# A nanobody against the helical face of a DUF3240 protein

The surface covered by this nanobody consisted of two helical stretches and the loops that follow them, on a DUF3240 domain-containing protein from Emcibacteraceae. It mixed acidic side chains with aromatic and small residues. Everything said here about structures and binding comes from computation, not measurement.

Target sequence: MSLCLLTVITPVTLEDTFVDWLMDHSQIDGFTSIPVSGHGASESRMTLAERVSARSRRVMFQLHLEQAAAEQVLADIKSGFAGTDLHYVLSPILEAGHLEQND

Starting nanobody: QVQLVETGGGSVQAGDSLTLSCAASERIPGYLGTGWYRQVPGKEREPVAALGVAGIVNNYADSVEGRFTISRDNAKNTMYLRMSSLKPEDTAVYYCAAIRLRNGEDIPAYWGQGTQVTVSS

In silico complex, binder last:
């Protein structure tokens, strides 16, 4: 039984659309989102304000899924969001859990 | 509730062009793609074209590639299928749909009522 971390980084302009997509996908129980700054050579995709700050505004999404579900969700993202400026990483998880408080 | 209504169907001669329109009663969720399907009587409804979130064509059926163009105008809540070089084989009822794009099998969320296209030889 293999757990995977699916990480997707979106332009901030796609944040709401991607949140709604995730909420509509039956294999996704939950996710977290983190505002992030991108640093790289993709200046042609940056606004003028971003070029001045040397940063691109992005949102990083993280999902914990069984490997088969993660692969399917990723394939669905590739199908639906082709041509968007999404970046993804699929990583194995050694362990994930929830620590409950007793008392 | 979103309602989709197709217009622009009709009878034409082989080689002619038609543009189908599909008006939505309200804004379609931004995560949904756009699809056109067609059905010949006695056969199953088949996909014709699909358009993803960024407006990139996800696929065309082999039989229509190069002749049909799918598009949408989000400001007008309207989806289009431009059909050129029409053939008698293109005769069918055409349906528009807002679809959940799933790798391997798209899932229609909303269907239109259909519009007849008839192409005479």
């Amino acid at each position: 039984m293999s757990l995977c971390l699916l990480t997707v980084i979106t332009p901030v302009t796609l944040e709401d659309t991607f949140v709604d997509w995730l909420m509509d996908h039956s294999q996704i129980d939950g996710f977290t989102s983190i505002p992030v700054s991108g640093h790289g050579a993709s200046e042609s995709r940056m606004t003028l304000a971003e070029r001045v700050s040397a940063r691109s505004r992005r949102v990083m999404f993280q999902l914990h899924l069984e490997q088969a579900a993660a692969e399917q969700v990723l394939a669905d993202i590739k199908s639906g969001f082709a041509g968007t400026d999404l970046h993804y990483v699929l990583s194995p998880i050694l362990e994930a859990g929830h620590l409950e408080q007793n008392d | 509730q979103v309602q989709l209504v197709e217009t622009g169907g009709g009878s034409v001669q082989a080689g002619d062009s038609l543009t189908l329109s599909c008006a939505a009663s309200e804004r379609i969720p931004g995560y949904l793609g756009t699809g056109w399907y067609r059905q010949v009587p006695g056969k199953e409804r088949e996909p014709v074209a699909a358009l993803g979130v960024a407006g990139i064509v996800n696929n065309y059926a082999d039989s229509v590639e190069g002749r049909f163009t799918i598009s949408r105008d989000n400001a007008k809540n309207t989806m289009y299928l431009r059909m050129s070089s029409l053939k008698p084989e293109d005769t069918a009822v055409y349906y528009c749909a807002a679809i959940r794009l799933r790798n391997g099998e798209d899932i229609p969320a909303y269907w239109g009522q259909g519009t007849q296209v008839t192409v005479s030889s």

Residues are numbered sequentially along each chain, not by an antibody scheme. Every replacement was made in the binder, and each variant was built on and compared with the working design, the best one up to that point.

## CDR3 and CDR1 beside the target's aspartates

Swapping in N103I gave a much weaker predicted binder. In CDR3, N103 had rested on target A75 and made a backbone hydrogen bond to D76. Isoleucine kept both and reached S79, while binder R100 lost its packing on target D24. A branched hydrocarbon may suit this partly polar site poorly.

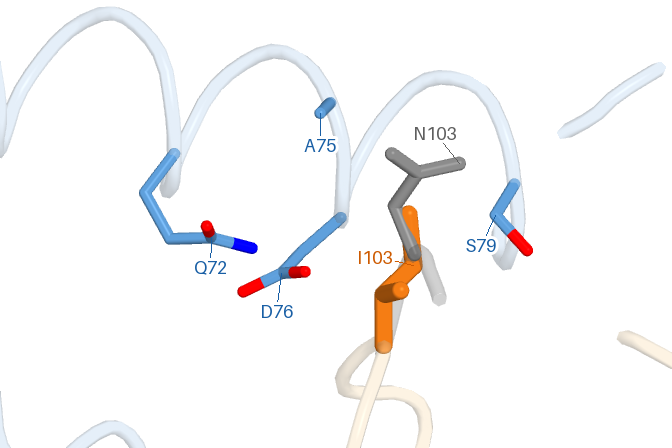
N103I near target Q72, A75, D76 and S79, with the old side chain gray, the new one orange and target residues blue. Each close-up shows one of several predicted models, with close polar atoms joined by dashes; a bond that most other predictions lack is treated as absent in the text.

The Y31R+N103T variant was likely to bind far less avidly than the working design. In CDR1, Y31 had lain against target D20, W21 and D24. Arginine kept those neighbors and added a salt bridge to D24, while threonine added hydrogen bonds to target A75 and D76. These gains do not explain the decline, though losing the ring beside W21 might.

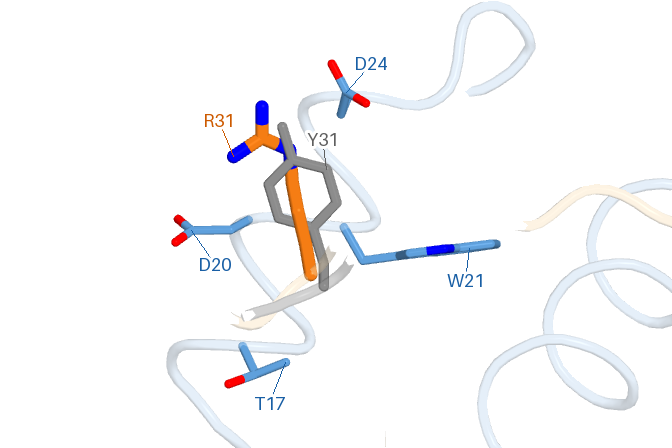
Y31R with target T17, D20, W21 and D24.

Y31L+N103Q was expected to weaken binding sharply. It exchanged the same ring for an aliphatic side chain and lengthened the amide at 103. No reliable complex emerged, so new contacts could not be read, and neither replacement could be singled out.

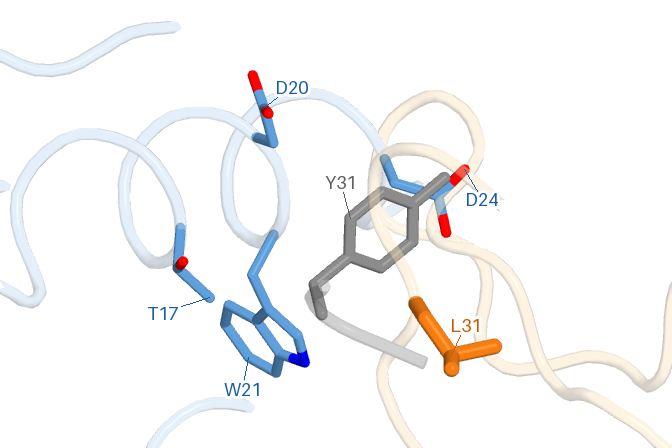
Y31L, laid onto the earlier design's pose, near target T17, D20, W21 and D24.

## CDR2 and the surface around target G80

For I56V+N58T, the predicted outcome was a gain of affinity, and this variant became the working design. Valine touched target A82 as isoleucine had, and position 58 still only grazed S79. Binder Y31, however, now reached target T17. The smaller residues may have let the nanobody settle differently, but their contributions were not separated.

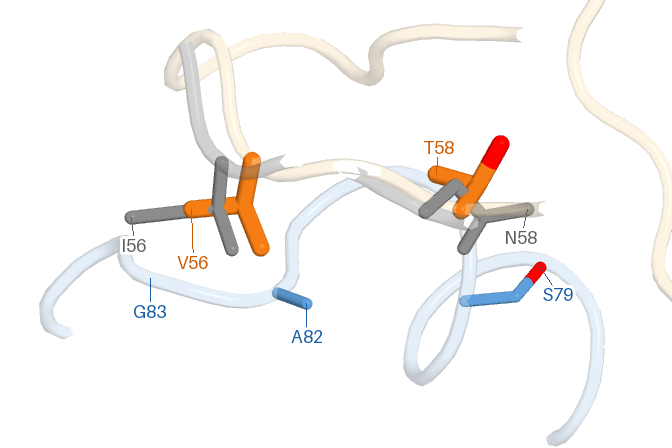
I56V+N58T beside target S79, A82 and G83.

In computed affinity, R102I marked a steep decline from the working design. This CDR3 arginine had hydrogen-bonded to the backbone of target D24 and lain against H25 and D76. With isoleucine, the binder could not be placed reliably. A short, nonpolar side chain presumably cannot replace a long, positive hydrogen-bond donor between acidic residues.

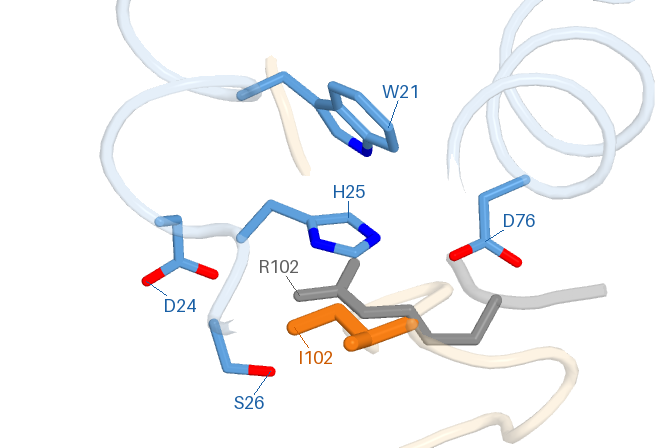
R102I among target W21, D24, H25, S26 and D76.

With A54V swapped in, predicted binding stayed about the same, and alanine was retained. This CDR2 residue had touched G83 in a target loop, and valine extended the contact to T84. There seemed to be room for extra bulk but little reward for it.

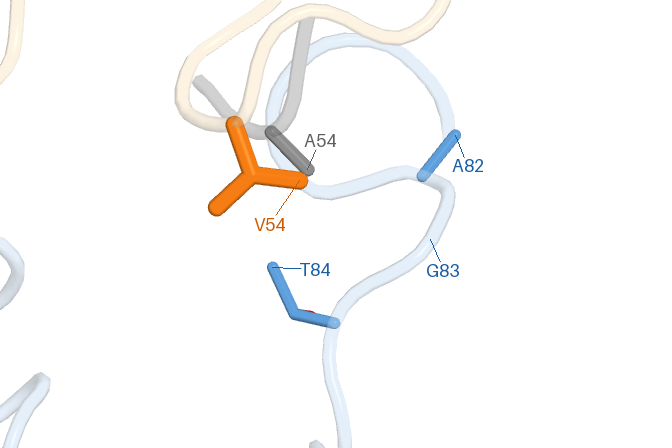
A54V beside target A82, G83 and T84.

The G52R+V56P variant was likely to bind much less avidly. G52 had scarcely reached target G80, V56 had rested on A82, and the variant's orientation was uncertain. Arginine could crowd a space left by glycine, and proline could distort CDR2. Either might have been responsible.

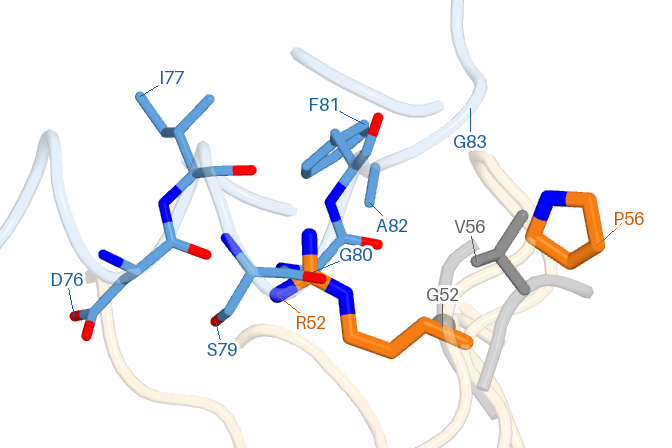
G52R+V56P, laid onto the earlier design's pose, near target D76, S79, G80, F81 and A82.

## CDR3 across the helices, with neighboring loops

R100Y+N103S was expected to weaken binding greatly. R100 had formed a salt bridge with target D24, which tyrosine merely brushed. Serine gained a hydrogen bond to target Q72 but left S79. Binder Y31 also lost target T17, and R102 lost its bond to the D24 backbone. The missing charge pair was a plausible cause.

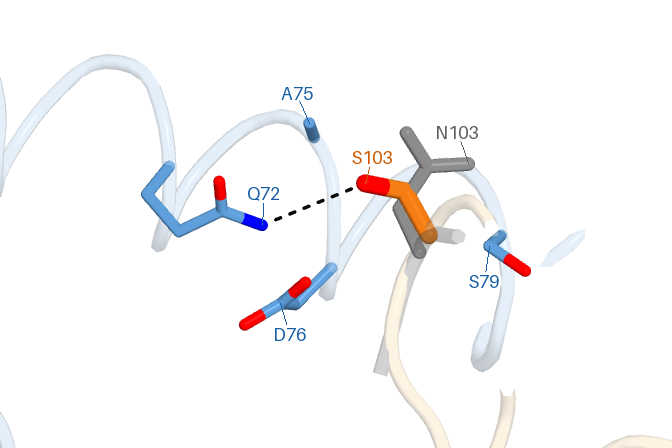
N103S with target Q72, A75, D76 and S79.

The predicted outcome for V56T+L101G was a large loss of affinity. V56 had covered target A82, and L101 in CDR3 had covered G80. No dependable binding geometry was found. A helical glycine leaves backbone exposed for a partner's side chain to cover, so removing leucine may have opened a gap, though the more polar threonine could also have contributed.

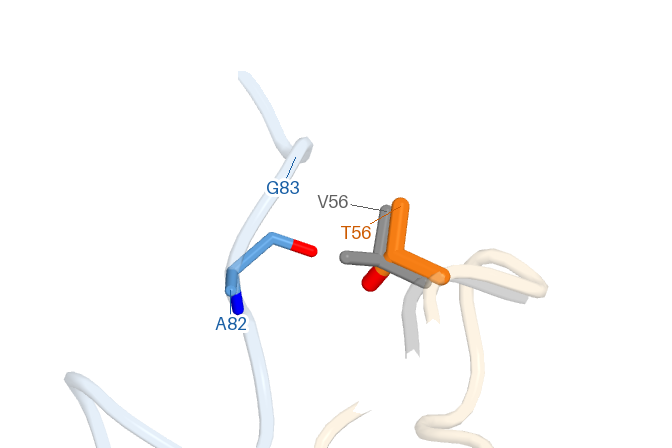
V56T, laid onto the earlier design's pose, beside target A82 and G83.

G52K+L101T brought a severe drop in computed affinity. Both positions had faced target G80, glycine distantly and leucine closely, and the new complex was too uncertain to interpret. Added bulk and charge at 52, or reduced hydrophobic cover at 101, could account for the result.

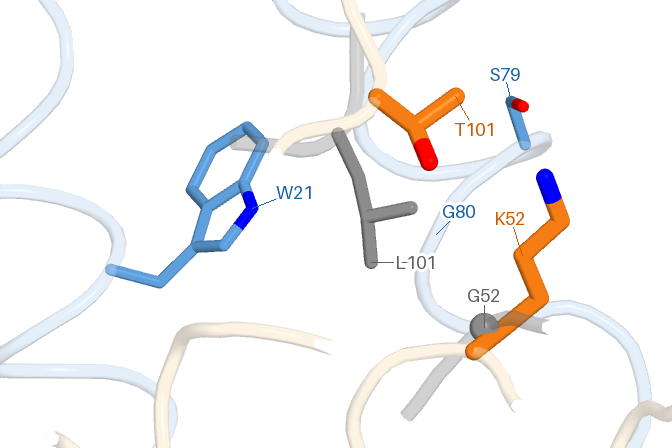
L101T+G52K near target W21, S79 and G80.

Swapping in Y31W+R100Y produced a far weaker predicted binder. It enlarged the ring that had spanned target T17, D20, W21 and D24, and removed the salt bridge from 100 to D24. Without a trustworthy model of the complex, it remained unclear whether tryptophan itself could fit.

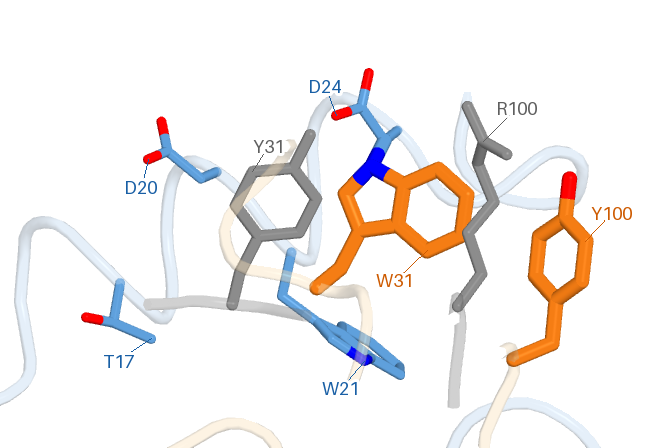
Y31W+R100Y near target T17, D20, W21 and D24.

The N103S variant was likely to bind about as well as the working design, which kept asparagine. Serine left target S79 but hydrogen-bonded to Q72 and D76. Binder R102 traded its bond to the target D24 backbone for a salt bridge with D76, and V56 lost target A82. Since serine alone was tolerated, R100Y was probably the costly part of R100Y+N103S.

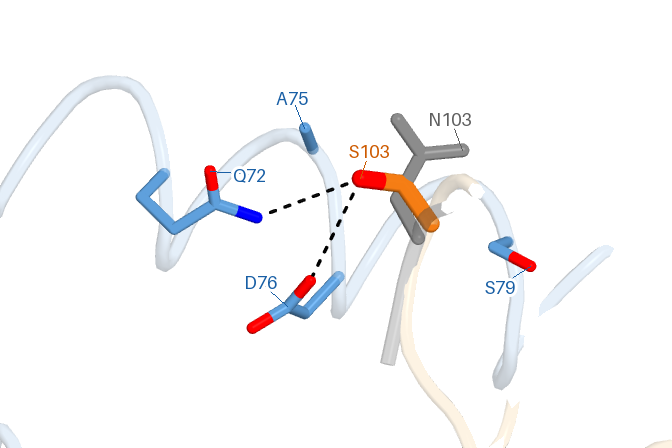
N103S beside target Q72, A75, D76 and S79.

## The loops around target T17, W21 and F81

G30S was expected to improve binding, and it was carried into the working design. In CDR1, glycine had hardly reached target T17, whereas serine both packed against it and hydrogen-bonded to it. Binder N103 also gained packing on target D76. A small hydroxyl side chain appeared well matched to the threonine at this edge.

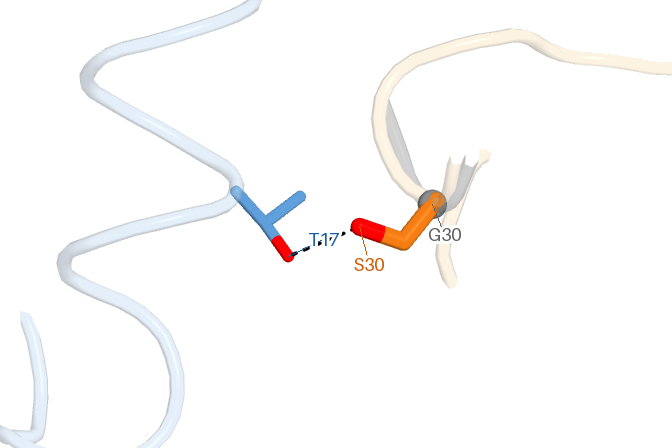
G30S beside target T17.

For V53A, the prediction was a large loss of affinity. Alanine preserved this CDR2 position's backbone-to-backbone hydrogen bond with target G80 and its contact with F81, and N103 gained a backbone bond to target D76. Yet binder Y31, A54 and V56 lost target T17, G83 and A82, respectively. Valine's branches may have seated both CDR1 and CDR2.

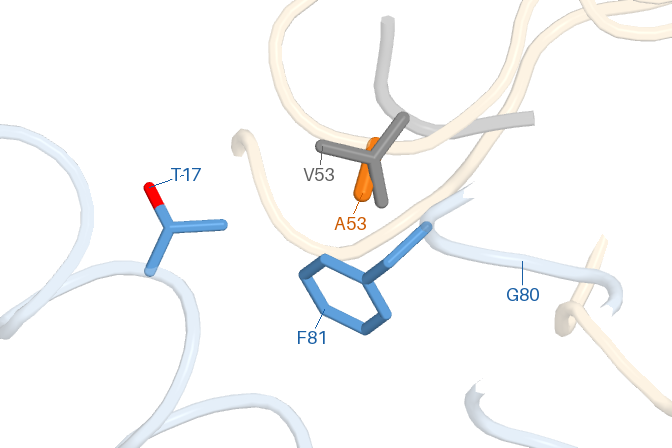
V53A with target T17, G80 and F81.

Computed affinity fell far below that of the working design with S30K+R102W. Lysine gave up the hydrogen bond to target T17. Tryptophan spread over target W21, D24, H25, S26 and D76 but lacked arginine's bond to the D24 backbone, and binder N103 lost its packing on target A75, D76 and S79. Broader coverage at one position apparently did not repay these losses.

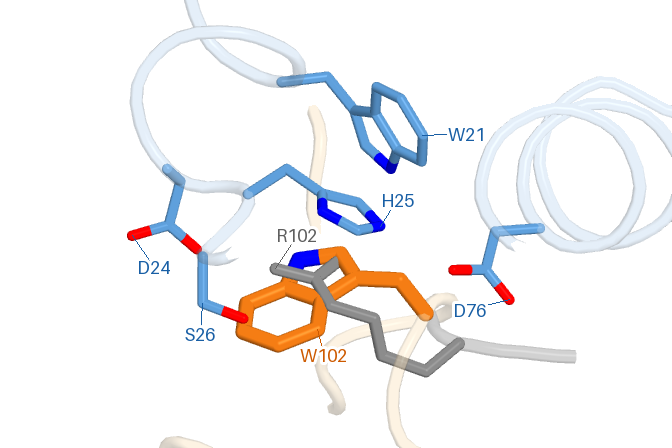
R102W among target W21, D24, H25, S26 and D76.

Swapping in Y31Q+L101K left a much weaker predicted binder, with no credible placement on the target. A flexible amide replaced the ring against target W21, and a charged side chain replaced the leucine over G80. Either change could have disrupted nonpolar packing.

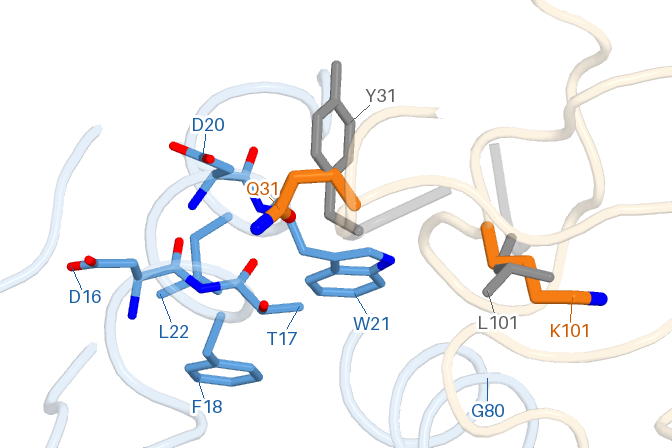
Y31Q+L101K, laid onto the earlier design's pose, near target T17, D20, W21 and G80.

The V56I+L101Y variant was likely to bind far less avidly, and its contacts could not be established. Isoleucine at 56 had been compatible with target A82 in the starting design, so suspicion fell mainly on tyrosine, perhaps too large for leucine's place over target G80.

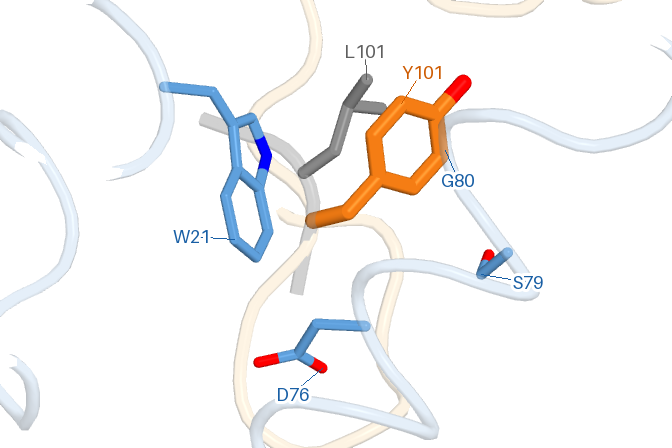
L101Y near target W21, D76, S79 and G80.

R100Y+R102N was expected to weaken binding drastically. It removed both arginines that had engaged target D24, one through a salt bridge and the other through the target's backbone. No convincing complex formed in the prediction, consistent with this acidic patch favoring long, positive partners.

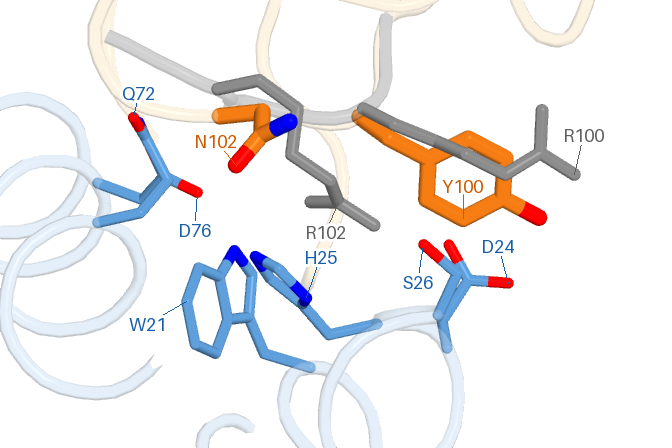
R102N+R100Y, laid onto the earlier design's pose, near target W21, D24, H25 and D76.

The predicted outcome for Y31F was essentially unchanged affinity, so tyrosine stayed. Phenylalanine kept the packing on target T17, D20, W21 and D24, and binder R102 gained a salt bridge to D24. The ring, rather than its hydroxyl, seemed to supply what this site needed.

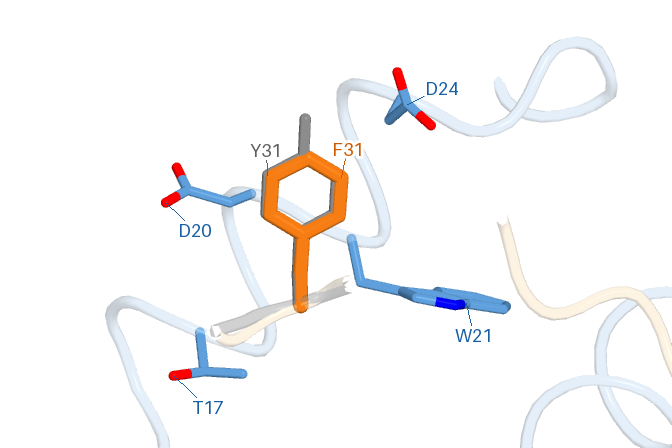
Y31F with target T17, D20, W21 and D24.

## The whole interface

The best design combined G30S, I56V and N58T. It was predicted to bind better than the starting nanobody, with moderate confidence in the modelled interface.

Final nanobody: QVQLVETGGGSVQAGDSLTLSCAASERIPSYLGTGWYRQVPGKEREPVAALGVAGVVTNYADSVEGRFTISRDNAKNTMYLRMSSLKPEDTAVYYCAAIRLRNGEDIPAYWGQGTQVTVSS

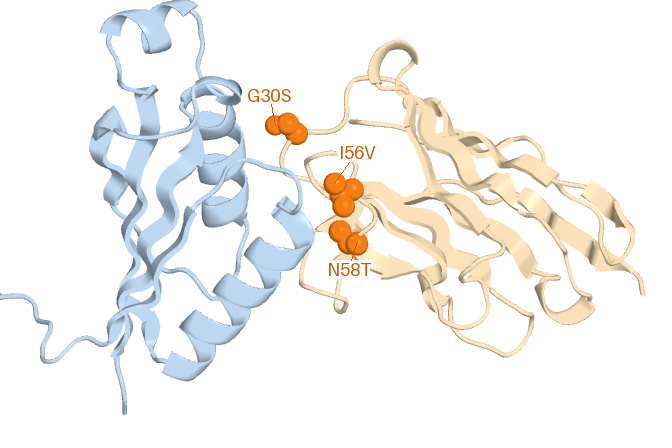
The final complex, with the target pale blue, the binder pale orange and side chains that differ from the start as orange spheres.

## What this target wants from a binder

Along the helix bearing target T17, W21 and D24, the predictions favored a small hydrogen-bonding serine at binder position 30, tyrosine or phenylalanine at 31, and arginines at 100 and 102. Around target G80 and F81, they favored valine at 53, with its backbone hydrogen bond, and leucine at 101. Valine at 56 and threonine at 58 were favored as a pair. Position 54 accepted alanine or valine, and 103, beside target A75 and D76, accepted asparagine or serine.

The predictions argued against removing either arginine, shrinking V53 or putting isoleucine at 103. Variants that lost the ring at 31, replaced L101 or put a long, charged residue at 52 also fared badly, although those changes were only tried alongside others. Extra contacts alone did not ensure better predicted binding, so the most promising replacements would add a well-matched interaction while leaving the neighboring loops seated.